Target, a sterol-binding protein from Alphaproteobacteria (possibly one domain of it): MSDVEDRLRDVLPRLNRLGAVVRFDLGGDGCWVVDARSPHPTLTEGESDDEVDAACTIRLSADNLIKLMDGKMDPMLGYTLGKLKVTGSMGVAMKLVGAIG

Starting antibody Fv, heavy chain then light chain, each numbered sequentially from its first residue: VH: QVQLLESGGKLVKPGGSLRLSCAASGFTFGESLMIWIRQAPGKGLEWISYISSRRGVTIYADSLMGRFTISRDNAKNSLYLQMNSLRTEDTAVYYCARQDFDIDFETGHIEIRSHWGQGTLVTVSS VL: DIVMTQSPLSLPVTPGEPASISCRSSQSPVDEDDVILLEWYLQKPGQSPQLLIYLISKRYSGVPDRFSGSGSGTDFTLKISRVEAEDAGVYYCMQLDDGSLTFGGGTKVEIK

Structure prediction before any mutation:
């Protein structure tokens, strides 16, 4: 498994109250879908398209996602610097990054 | 109302150690990026360190050479600076500051909230 | 760390006249989409610094509209359209990123 996949699985339990589906677009490092509509979130490797019914898509580098999950990037500073980009629900996105960061 | 109150500044001999505190109120301390800045007499502002919210990842100015340690205690709403191996050039007013990045979830617009304490004087002299 | 270079170091200004302060960053943006967190502070005599401008050009709450910020890349400018006596003090630029926070050396504005 990739390092980013392992790390996402480690933080999944923190998303037990998210109540939404969120897609991560890591560019050339792939796409991942977190289904956190239930208290038992799941992670699947997804395609980079809009057919996934996600509340938002968070676009960032794999390295920056790892920094967020390691607590090495303040999420609000990271967004402010343009290190992550959001399409769809900003509220869901910020709730997610606050939970994993 | 937001308040940041630094304390612990005093006269210390070269080679000594000192711990500064910053007591915070009027905001959610654990969600703020917290910063130490100093200003030597008659000189400009010099960044020392900041500590991220939540997990408390620390970033330091290169010039400090590992002599200073920033930490936070979110339960006590307090920020700390441990200073070791003090030198006369460490004589300065030490400021505590906060910076928050507020995102308007409807527009994506970012506003900053910034607050500084009044500073505490550290004097390093024989 | 980023190095921020300000000019001039000292700026005497007649009340009611404009003032312009320059700041240059040693760090170029890597990507055109990179956001530059560039701030301007004023430290009035005997006071803590206060934020004037953030994100290059946004005025902080309560800051008069005679203050404006501009710039891109590595070059940034603070302008005061009509200087008032209360504007005296030392002005600092500052850049914040996820690896550093750096102040410029300061520009002392004196009202003559």
């Amino acid at each position: 498994m990739s390092d980013v996949e392992d790390r996402l699985r480690d933080v999944l339990p923190r998303l037990n109250r998210l109540g939404a589906v969120v897609r991560f677009d890591l560019g050339g490092d792939g796409c991942w879908v977190v289904d956190a509509r239930s208290p038992h979130p799941t992670l699947t490797e997804g395609e980079s398209d809009d057919e996934v019914d996600a509340a938002c898509t968070i676009r960032l580098s794999a390295d920056n996602l790892i920094k967020l999950m390691d607590g090495k990037m303040d999420p609000m500073l990271g967004y402010t610097l343009g290190k992550l980009k959001v399409t769809g629900s900003m509220g869901v996105a910020m709730k997610l990054v606050g939970a994993i960061g | 109302q937001v308040q940041l109150l630094e304390s612990g500044g005093k006269l210390v001999k070269p080679g000594g150690s000192l711990r500064l505190s910053c007591a915070a109120s009027g905001f959610t301390f654990g969600e703020s990026l917290m910063i130490w800045i100093r200003q030597a007499p008659g000189k400009g502002l010099e960044w020392i360190s900041y500590i991220s919210s939540r997990r408390g990842v620390t970033i330091y100015a290169d010039s400090l050479m590992g002599r200073f340690t920033i930490s936070r205690d979110n339960a006590k709403n307090s920020l700390y600076l441990q200073m070791n191996s003090l030198r006369t050039e460490d004589t300065a007013v030490y400021y505590c500051a906060r910076q928050d990045f507020d995102i308007d979830f409807e527009t994506g617009h970012i506003e900053i909230r910034s607050h500084w304490g009044q500073g505490t004087l550290v004097t390093v002299s024989s | 760390d980023i190095v921020m270079t300000q000019s001039p170091l000292s700026l005497p200004v007649t009340p009611g006249e404009p003032a312009s302060i320059s700041c240059r960053s040693s760090q170029s943006p890597v990507d055109e989409d990179d956001v530059i967190l560039l701030e301007w502070y004023l430290q009035k005599p005997g006071q803590s610094p206060q934020l004037l401008i953030y994100l290059i050009s946004k005025r902080y709450s309560g800051v008069p509209d005679r203050f404006s910020g501009s710039g891109s890349g590595t070059d940034f400018t603070l302008k005061i359209s009509r200087v008032e006596a209360e504007d005296a003090g030392v002005y600092y630029c500052m850049q914040l990123d996820d690896g550093s926070l750096t102040f410029g050396g300061g520009t002392k504005v004196e009202i003559k």

Nothing here was measured in a lab: the structures are computed models, and every effect was called from how favorably a structure prediction model rated the interface.

Trial 1: heavy-chain p.Arg54Val

This CDR-H2 swap, made on the starting design as the first running best, was expected neither to help nor to hurt binding noticeably, so Arg54 stayed. In the running best, heavy-chain Arg54 had no lasting contact with the target. Val54 in the mutant only grazed target Asp74 and Pro75. The likely reason for the flat result is that a side chain doing little at the interface leaves little to lose, and the small Val added little of its own.

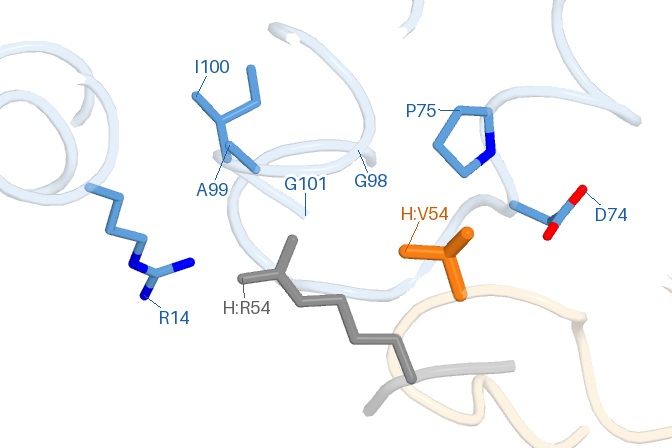
Close-up of heavy-chain p.Arg54Val, with the old side chain in gray, the new one in orange and target residues, including Asp74 and Pro75, in blue. Dashes in these pictures mark polar contacts in a single prediction; the discussion ignores those that don't recur across predictions.

Trial 2: light-chain p.Val35Gln

No clear change in binding was predicted for this CDR-L1 swap, and the running best kept Val35. That Val sat against target Thr80 and Leu81, at the end of a helix, and its backbone hydrogen-bonded to the backbone of Leu81. Gln35 kept the backbone bond and the contact with Leu81 but lost the one with Thr80. The preserved backbone bond, which does not depend on side-chain identity, may be why a polar replacement was tolerated.

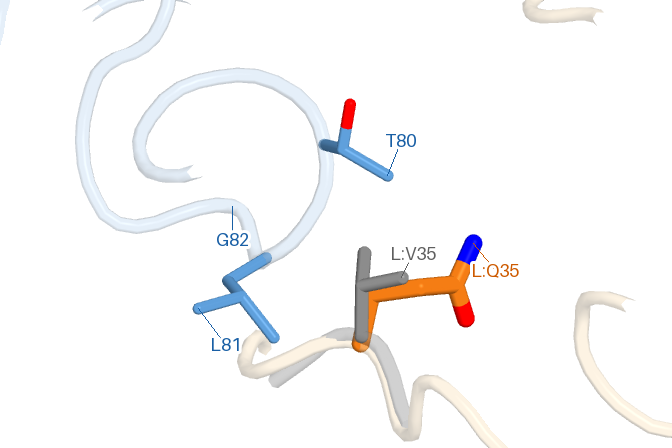
Close-up of light-chain p.Val35Gln beside target Thr80, Leu81 and Gly82.

Trial 3: light-chain p.Asp98Trp

This CDR-L3 mutant was expected to hurt binding, and the running best stayed as it was. Asp98 had made only light contact with a target patch that includes Lys67, Met73, Leu77, Leu81 and Lys83. Trp98 settled more firmly against Met73, Asp74 and Leu77. Elsewhere, the backbone of heavy-chain Gly108 gained a hydrogen bond to Tyr79, and light-chain Asp34 gained a salt bridge with Lys83. Despite these gains the prediction fell, perhaps because the swap removed a negative charge from the neighborhood of two lysines.

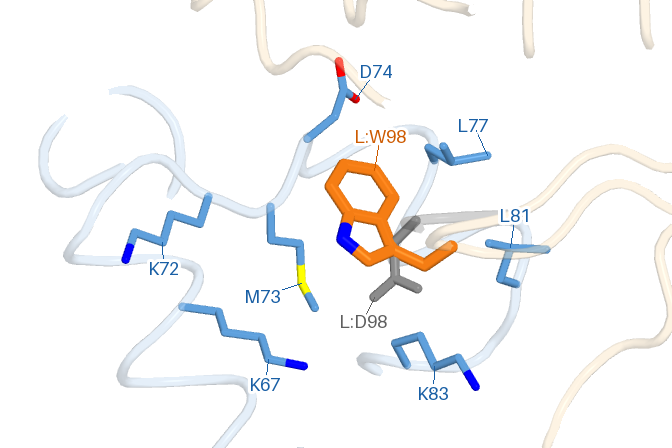
Close-up of light-chain p.Asp98Trp near target Lys67, Met73, Asp74, Leu77 and Lys83.

Trial 4: heavy-chain p.Phe101Trp

Exchanging one CDR-H3 aromatic for a larger one was expected to hurt, so Phe101 was retained. Both Phe101 and Trp101 packed against target Leu77 and Thr80, so the direct contacts looked alike. The differences lay nearby: heavy-chain Ser53 lost its hydrogen bond to Asp74, and heavy-chain Ile110 lost its packing against Tyr79. One reading is that the bulkier Trp fitted less comfortably and disturbed its neighbors.

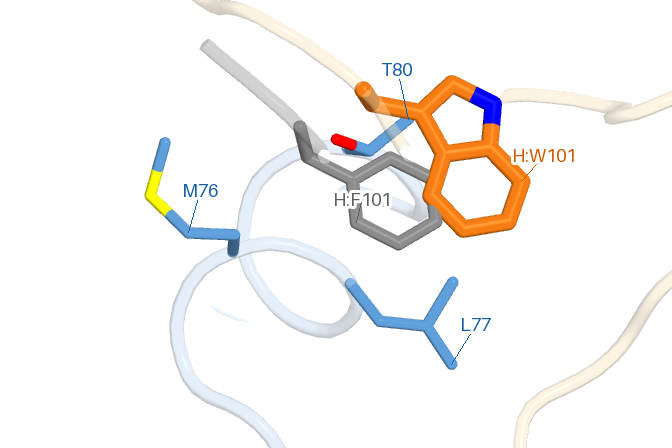
Close-up of heavy-chain p.Phe101Trp over target Met76, Leu77 and Thr80.

Trial 5: heavy-chain p.Arg55Lys

The model saw no real difference in expected binding for this CDR-H2 mutant, and Arg55 remained in the running best. Arg55 lay against target Gly101 with its positive charge close to that of target Arg14, an unfavorable pairing. Lys55 did exactly the same. Heavy-chain Arg54 picked up a contact with Pro75, with no visible benefit. Keeping the charge probably kept the problem, which would fit the flat result.

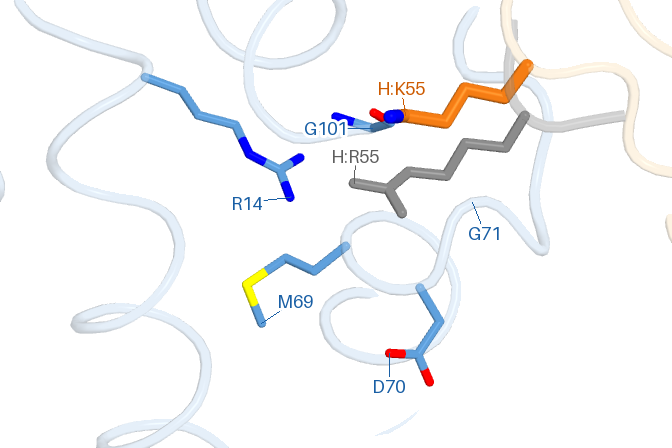
Close-up of heavy-chain p.Arg55Lys near target Arg14, Gly71 and Gly101.

Trial 6: heavy-chain p.Arg55Phe

At the same position, this swap was expected to help, and the mutant became the running best. Phe55 left Arg14 and Gly101 behind and packed against target Pro75 and Gly98. Around it, heavy-chain Val57 gained contacts with Met73 and Asp74, and the hydrogen bond to Asp74 passed from heavy-chain Ser53 to Ser52. There were costs: heavy-chain Ile103 lost Met76, and Phe105 lost Met94. A plausible explanation is that an uncharged aromatic ring both removed the clash of like charges and suited a nonpolar surface.

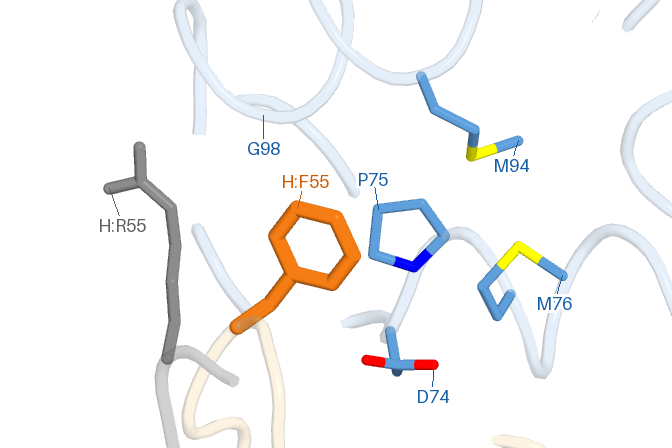
Close-up of heavy-chain p.Arg55Phe near target Asp74, Pro75 and Gly98, with the old binder laid onto the new pose.

Trial 7: heavy-chain p.Gly108His

This CDR-H3 mutant, built on the Phe55 design, was also expected to help binding, and it replaced the running best. Gly108 has no side chain and had made no lasting contact with the target. His108 packed against Tyr79, in the helix that runs through the center of the site. The likely gain is simple: an aromatic side chain now covered target surface where there had been none.

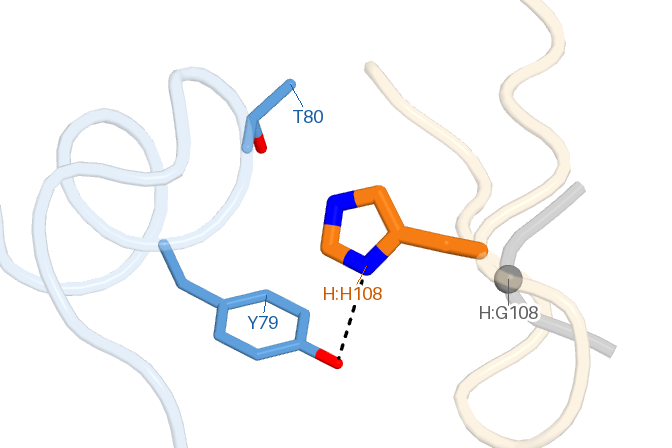
Close-up of heavy-chain p.Gly108His beside target Tyr79 and Thr80.

Trial 8: heavy-chain p.Ile103Val

Trimming this CDR-H3 residue was expected to leave binding about where it was, and Ile103 was kept. In the running best, Ile103 packed against target Tyr79 and Thr80, and Val103 packed against the same two residues. The two side chains are both branched and greasy and differ by a single carbon, which probably explains why the model barely distinguished them.

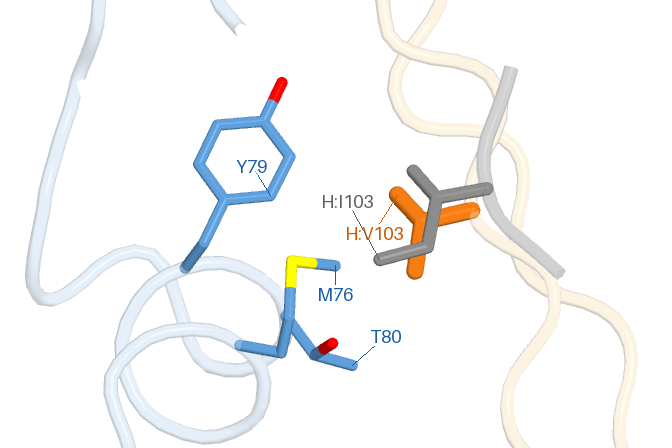
Close-up of heavy-chain p.Ile103Val near target Met76, Tyr79 and Thr80.

Trial 9: heavy-chain p.Ile59Ala

For this swap late in CDR-H2, predicted binding was again essentially unchanged, and the running best kept Ile59. Ile59 had only brushed target Lys72, and Ala59 made no lasting contact at all. Light-chain Asp98 also lost its salt bridge with Lys83 in this model, yet the overall verdict did not move. Position 59 seems to lie at the fringe of the interface, where shortening a side chain costs little.

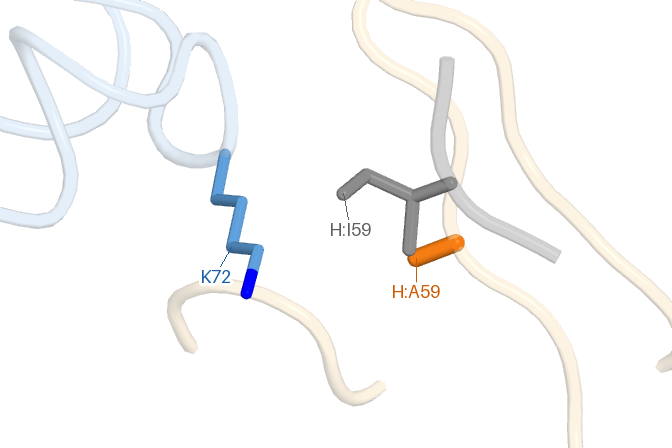
Close-up of heavy-chain p.Ile59Ala near target Lys72.

Trial 10: light-chain p.Asp98Asn

A second swap at this CDR-L3 position was expected to hurt, so Asp98 stayed. By now Asp98 formed salt bridges with target Lys67 and Lys83 and packed against Met73 and Lys83. Asn98, nearly the same size but neutral, kept only the Met73 contact. Light-chain Asp34 gained a salt bridge with Lys83, while light-chain Leu37 lost its packing against Thr80. Together with the Trp mutant, this suggests that the negative charge is what matters at position 98.

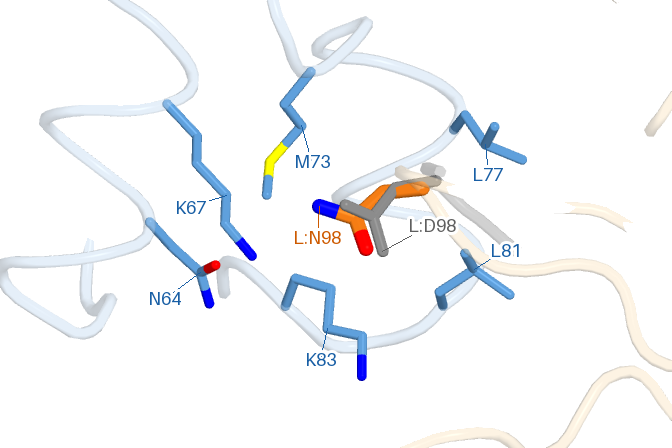
Close-up of light-chain p.Asp98Asn near target Lys67, Met73 and Lys83.

Trial 11: heavy-chain p.Ser52Gly

Removing this CDR-H2 side chain was expected to help, and the mutant became the running best. That is surprising on contacts alone. Ser52 had packed against target Asp74 and hydrogen-bonded to it, whereas Gly52 merely grazed it. Heavy-chain Phe105 also lost its contact with Met76. The listed contacts therefore do not explain the improvement; relief from crowding is possible, but nothing in the model demonstrates it.

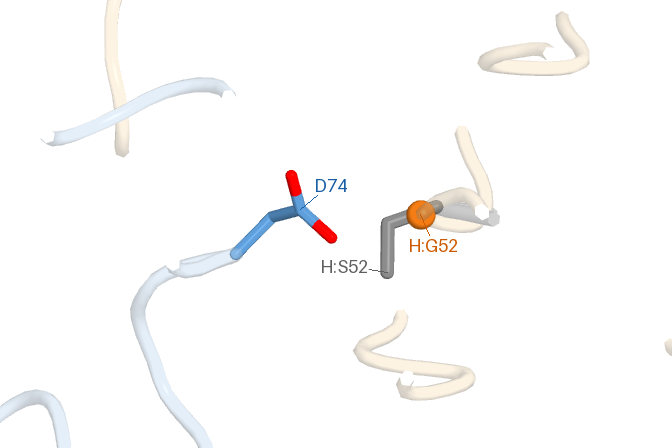
Close-up of heavy-chain p.Ser52Gly beside target Asp74.

Trial 12: light-chain p.Asp97Thr

This CDR-L3 mutant was expected to bind about as well as the running best, which kept Asp97. Both Asp97 and Thr97 touched target Leu77 and Leu81 only lightly. Light-chain Asp34 gained a salt bridge with Lys83, without a clear payoff. Unlike its neighbor Asp98, Asp97 made no salt bridge to the target, so losing its charge probably mattered little.

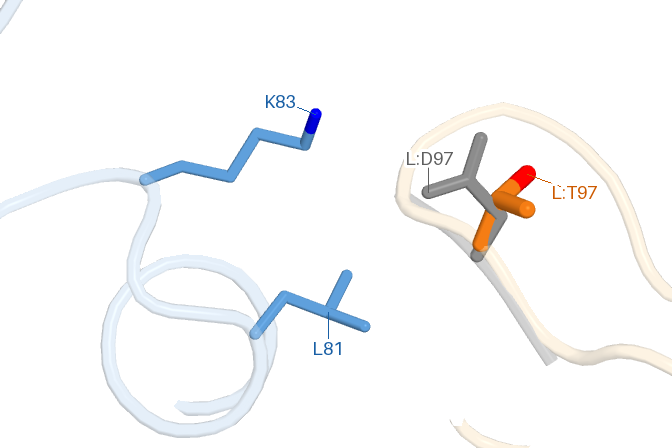
Close-up of light-chain p.Asp97Thr near target Leu81 and Lys83.

Trial 13: heavy-chain p.Ser53Lys

Placing a long, positively charged side chain here in CDR-H2 was expected to hurt, and Ser53 was retained. Ser53 had lightly touched target Asp74 and Met76. Lys53 packed against Met76, but no salt bridge with Asp74 appeared in the model. The extra contact evidently did not compensate, perhaps because a charged side chain is a poor partner for a greasy Met.

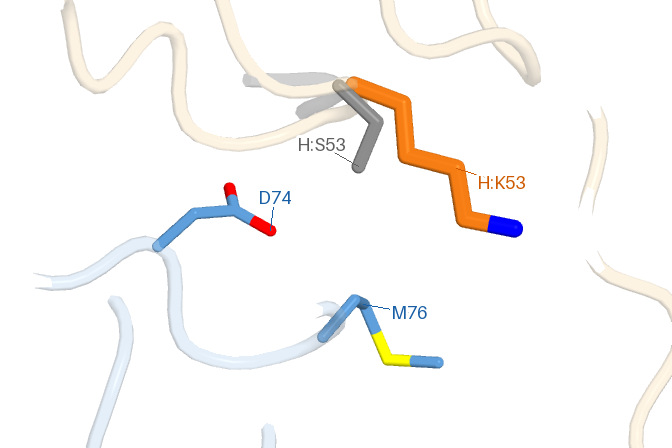
Close-up of heavy-chain p.Ser53Lys near target Asp74 and Met76.

Trial 14: heavy-chain p.Val57Tyr

This CDR-H2 swap was also expected to hurt, leaving Val57 in the running best. Val57 nestled against the target loop of Gly71, Lys72, Met73 and Asp74. Tyr57 exchanged Lys72 for Pro75 and kept the other three. Heavy-chain Arg54 gained a contact with Met76, but heavy-chain Ile110 lost Thr80. The contact count hardly changed, so size is the likelier issue: the larger Tyr may not have fitted where the compact Val did.

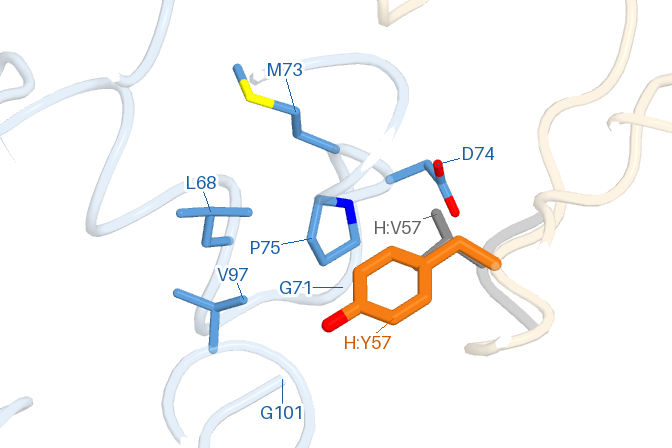
Close-up of heavy-chain p.Val57Tyr along target Gly71, Met73, Asp74 and Pro75.

Trial 15: heavy-chain p.Tyr50Phe

Taking the hydroxyl off this CDR-H2 residue was expected to make no clear difference, and Tyr50 stayed. Tyr50 packed against target Leu77, and so did Phe50. The aromatic ring was preserved, and the hydroxyl had no listed contact with the target, which makes the flat result reasonable.

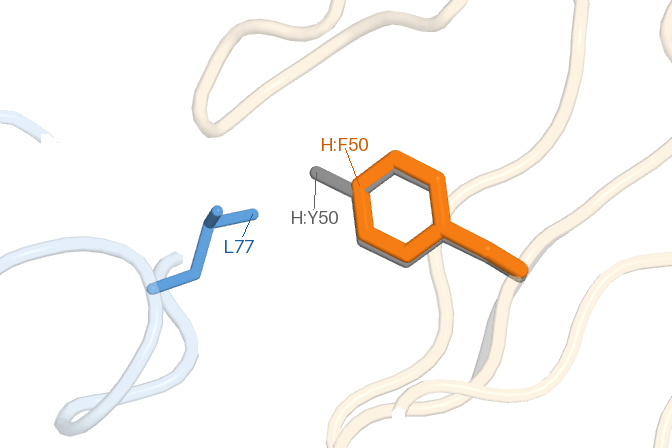
Close-up of heavy-chain p.Tyr50Phe against target Leu77.

Trial 16: heavy-chain p.Tyr50Ala

Cutting the same residue back to Ala was expected to hurt binding badly, and the running best was unchanged. Ala50 barely reached Leu77, the whole modelled pose shifted, and heavy-chain Ile110 lost its contact with Thr80. Read beside the Phe mutant, this points to the bulk of the ring, not the hydroxyl, as what position 50 supplies.

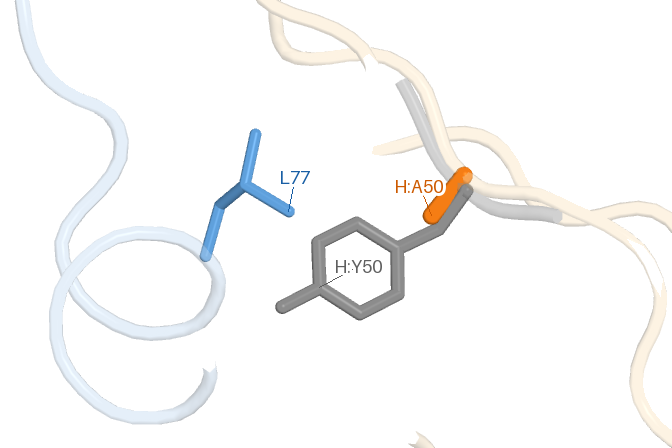
Close-up of heavy-chain p.Tyr50Ala near target Leu77, with the old binder laid onto the new pose.

Trial 17: light-chain p.Leu96Met

This CDR-L3 swap was expected to leave binding much the same, so Leu96 was kept. Leu96 and Met96 both packed against target Leu77. Heavy-chain His108 lost its contact with Thr80, without a clear penalty. The two side chains are similarly sized and nonpolar, which probably accounts for the tie.

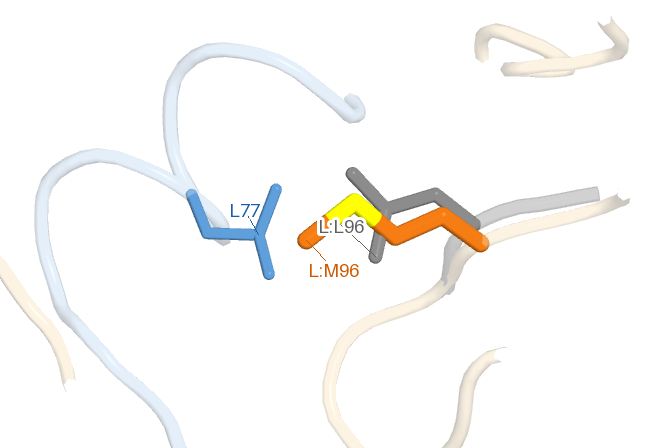
Close-up of light-chain p.Leu96Met against target Leu77.

The final design

The overall best was the mutant from trial 11, carrying heavy-chain p.Arg55Phe/p.Gly108His/p.Ser52Gly. It was predicted to bind far better than the starting design, with a confidently modelled interface.

Final antibody Fv, heavy chain then light chain: VH: QVQLLESGGKLVKPGGSLRLSCAASGFTFGESLMIWIRQAPGKGLEWISYIGSRFGVTIYADSLMGRFTISRDNAKNSLYLQMNSLRTEDTAVYYCARQDFDIDFETHHIEIRSHWGQGTLVTVSS VL: DIVMTQSPLSLPVTPGEPASISCRSSQSPVDEDDVILLEWYLQKPGQSPQLLIYLISKRYSGVPDRFSGSGSGTDFTLKISRVEAEDAGVYYCMQLDDGSLTFGGGTKVEIK

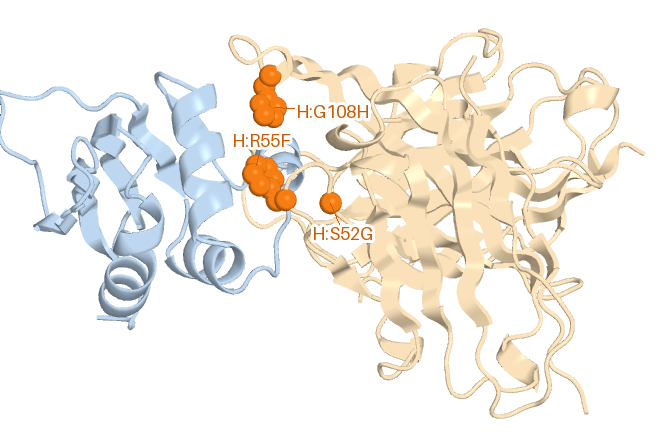
The whole final complex, with the target in pale blue, the binder in pale orange and the side chains that differ from the start as orange spheres.

What this target wants from a binder

The predictions favored a mostly greasy surface around the target helix containing Leu77, Tyr79, Thr80 and Leu81. Heavy-chain position 50 needed an aromatic ring over Leu77; Tyr and Phe served equally, while Ala was predicted to be very costly. Position 101 preferred Phe to Trp. Position 103 accepted Ile or Val, and position 108 gained from His, which in the final model also hydrogen-bonded to the backbone of Tyr79 and Thr80. On the light chain, position 96 took Leu or Met, and position 35 took Val or Gln while its backbone held Leu81.

Toward the loop of Gly71 to Asp74, compact side chains fared better: Val over Tyr at heavy-chain 57, Ser over Lys at 53, and Gly over Ser at 52, though that last gain remains unexplained. At heavy-chain 55, Phe against Pro75 and Gly98 was favored over Arg or Lys, both of which sat near target Arg14.

Light-chain 98 called for an acid facing Lys67 and Lys83, since both neutral replacements were expected to hurt. The Lys83 bridge alone may not be decisive, because its loss in the Ile59 mutant brought no clear change. Heavy-chain 54 and 59 and light-chain 97 tolerated the single swap tried at each.

What to avoid, on these predictions, is positive charge near Arg14, loss of the ring at heavy-chain 50, loss of the acid at light-chain 98, and added bulk at heavy-chain 57 or 101.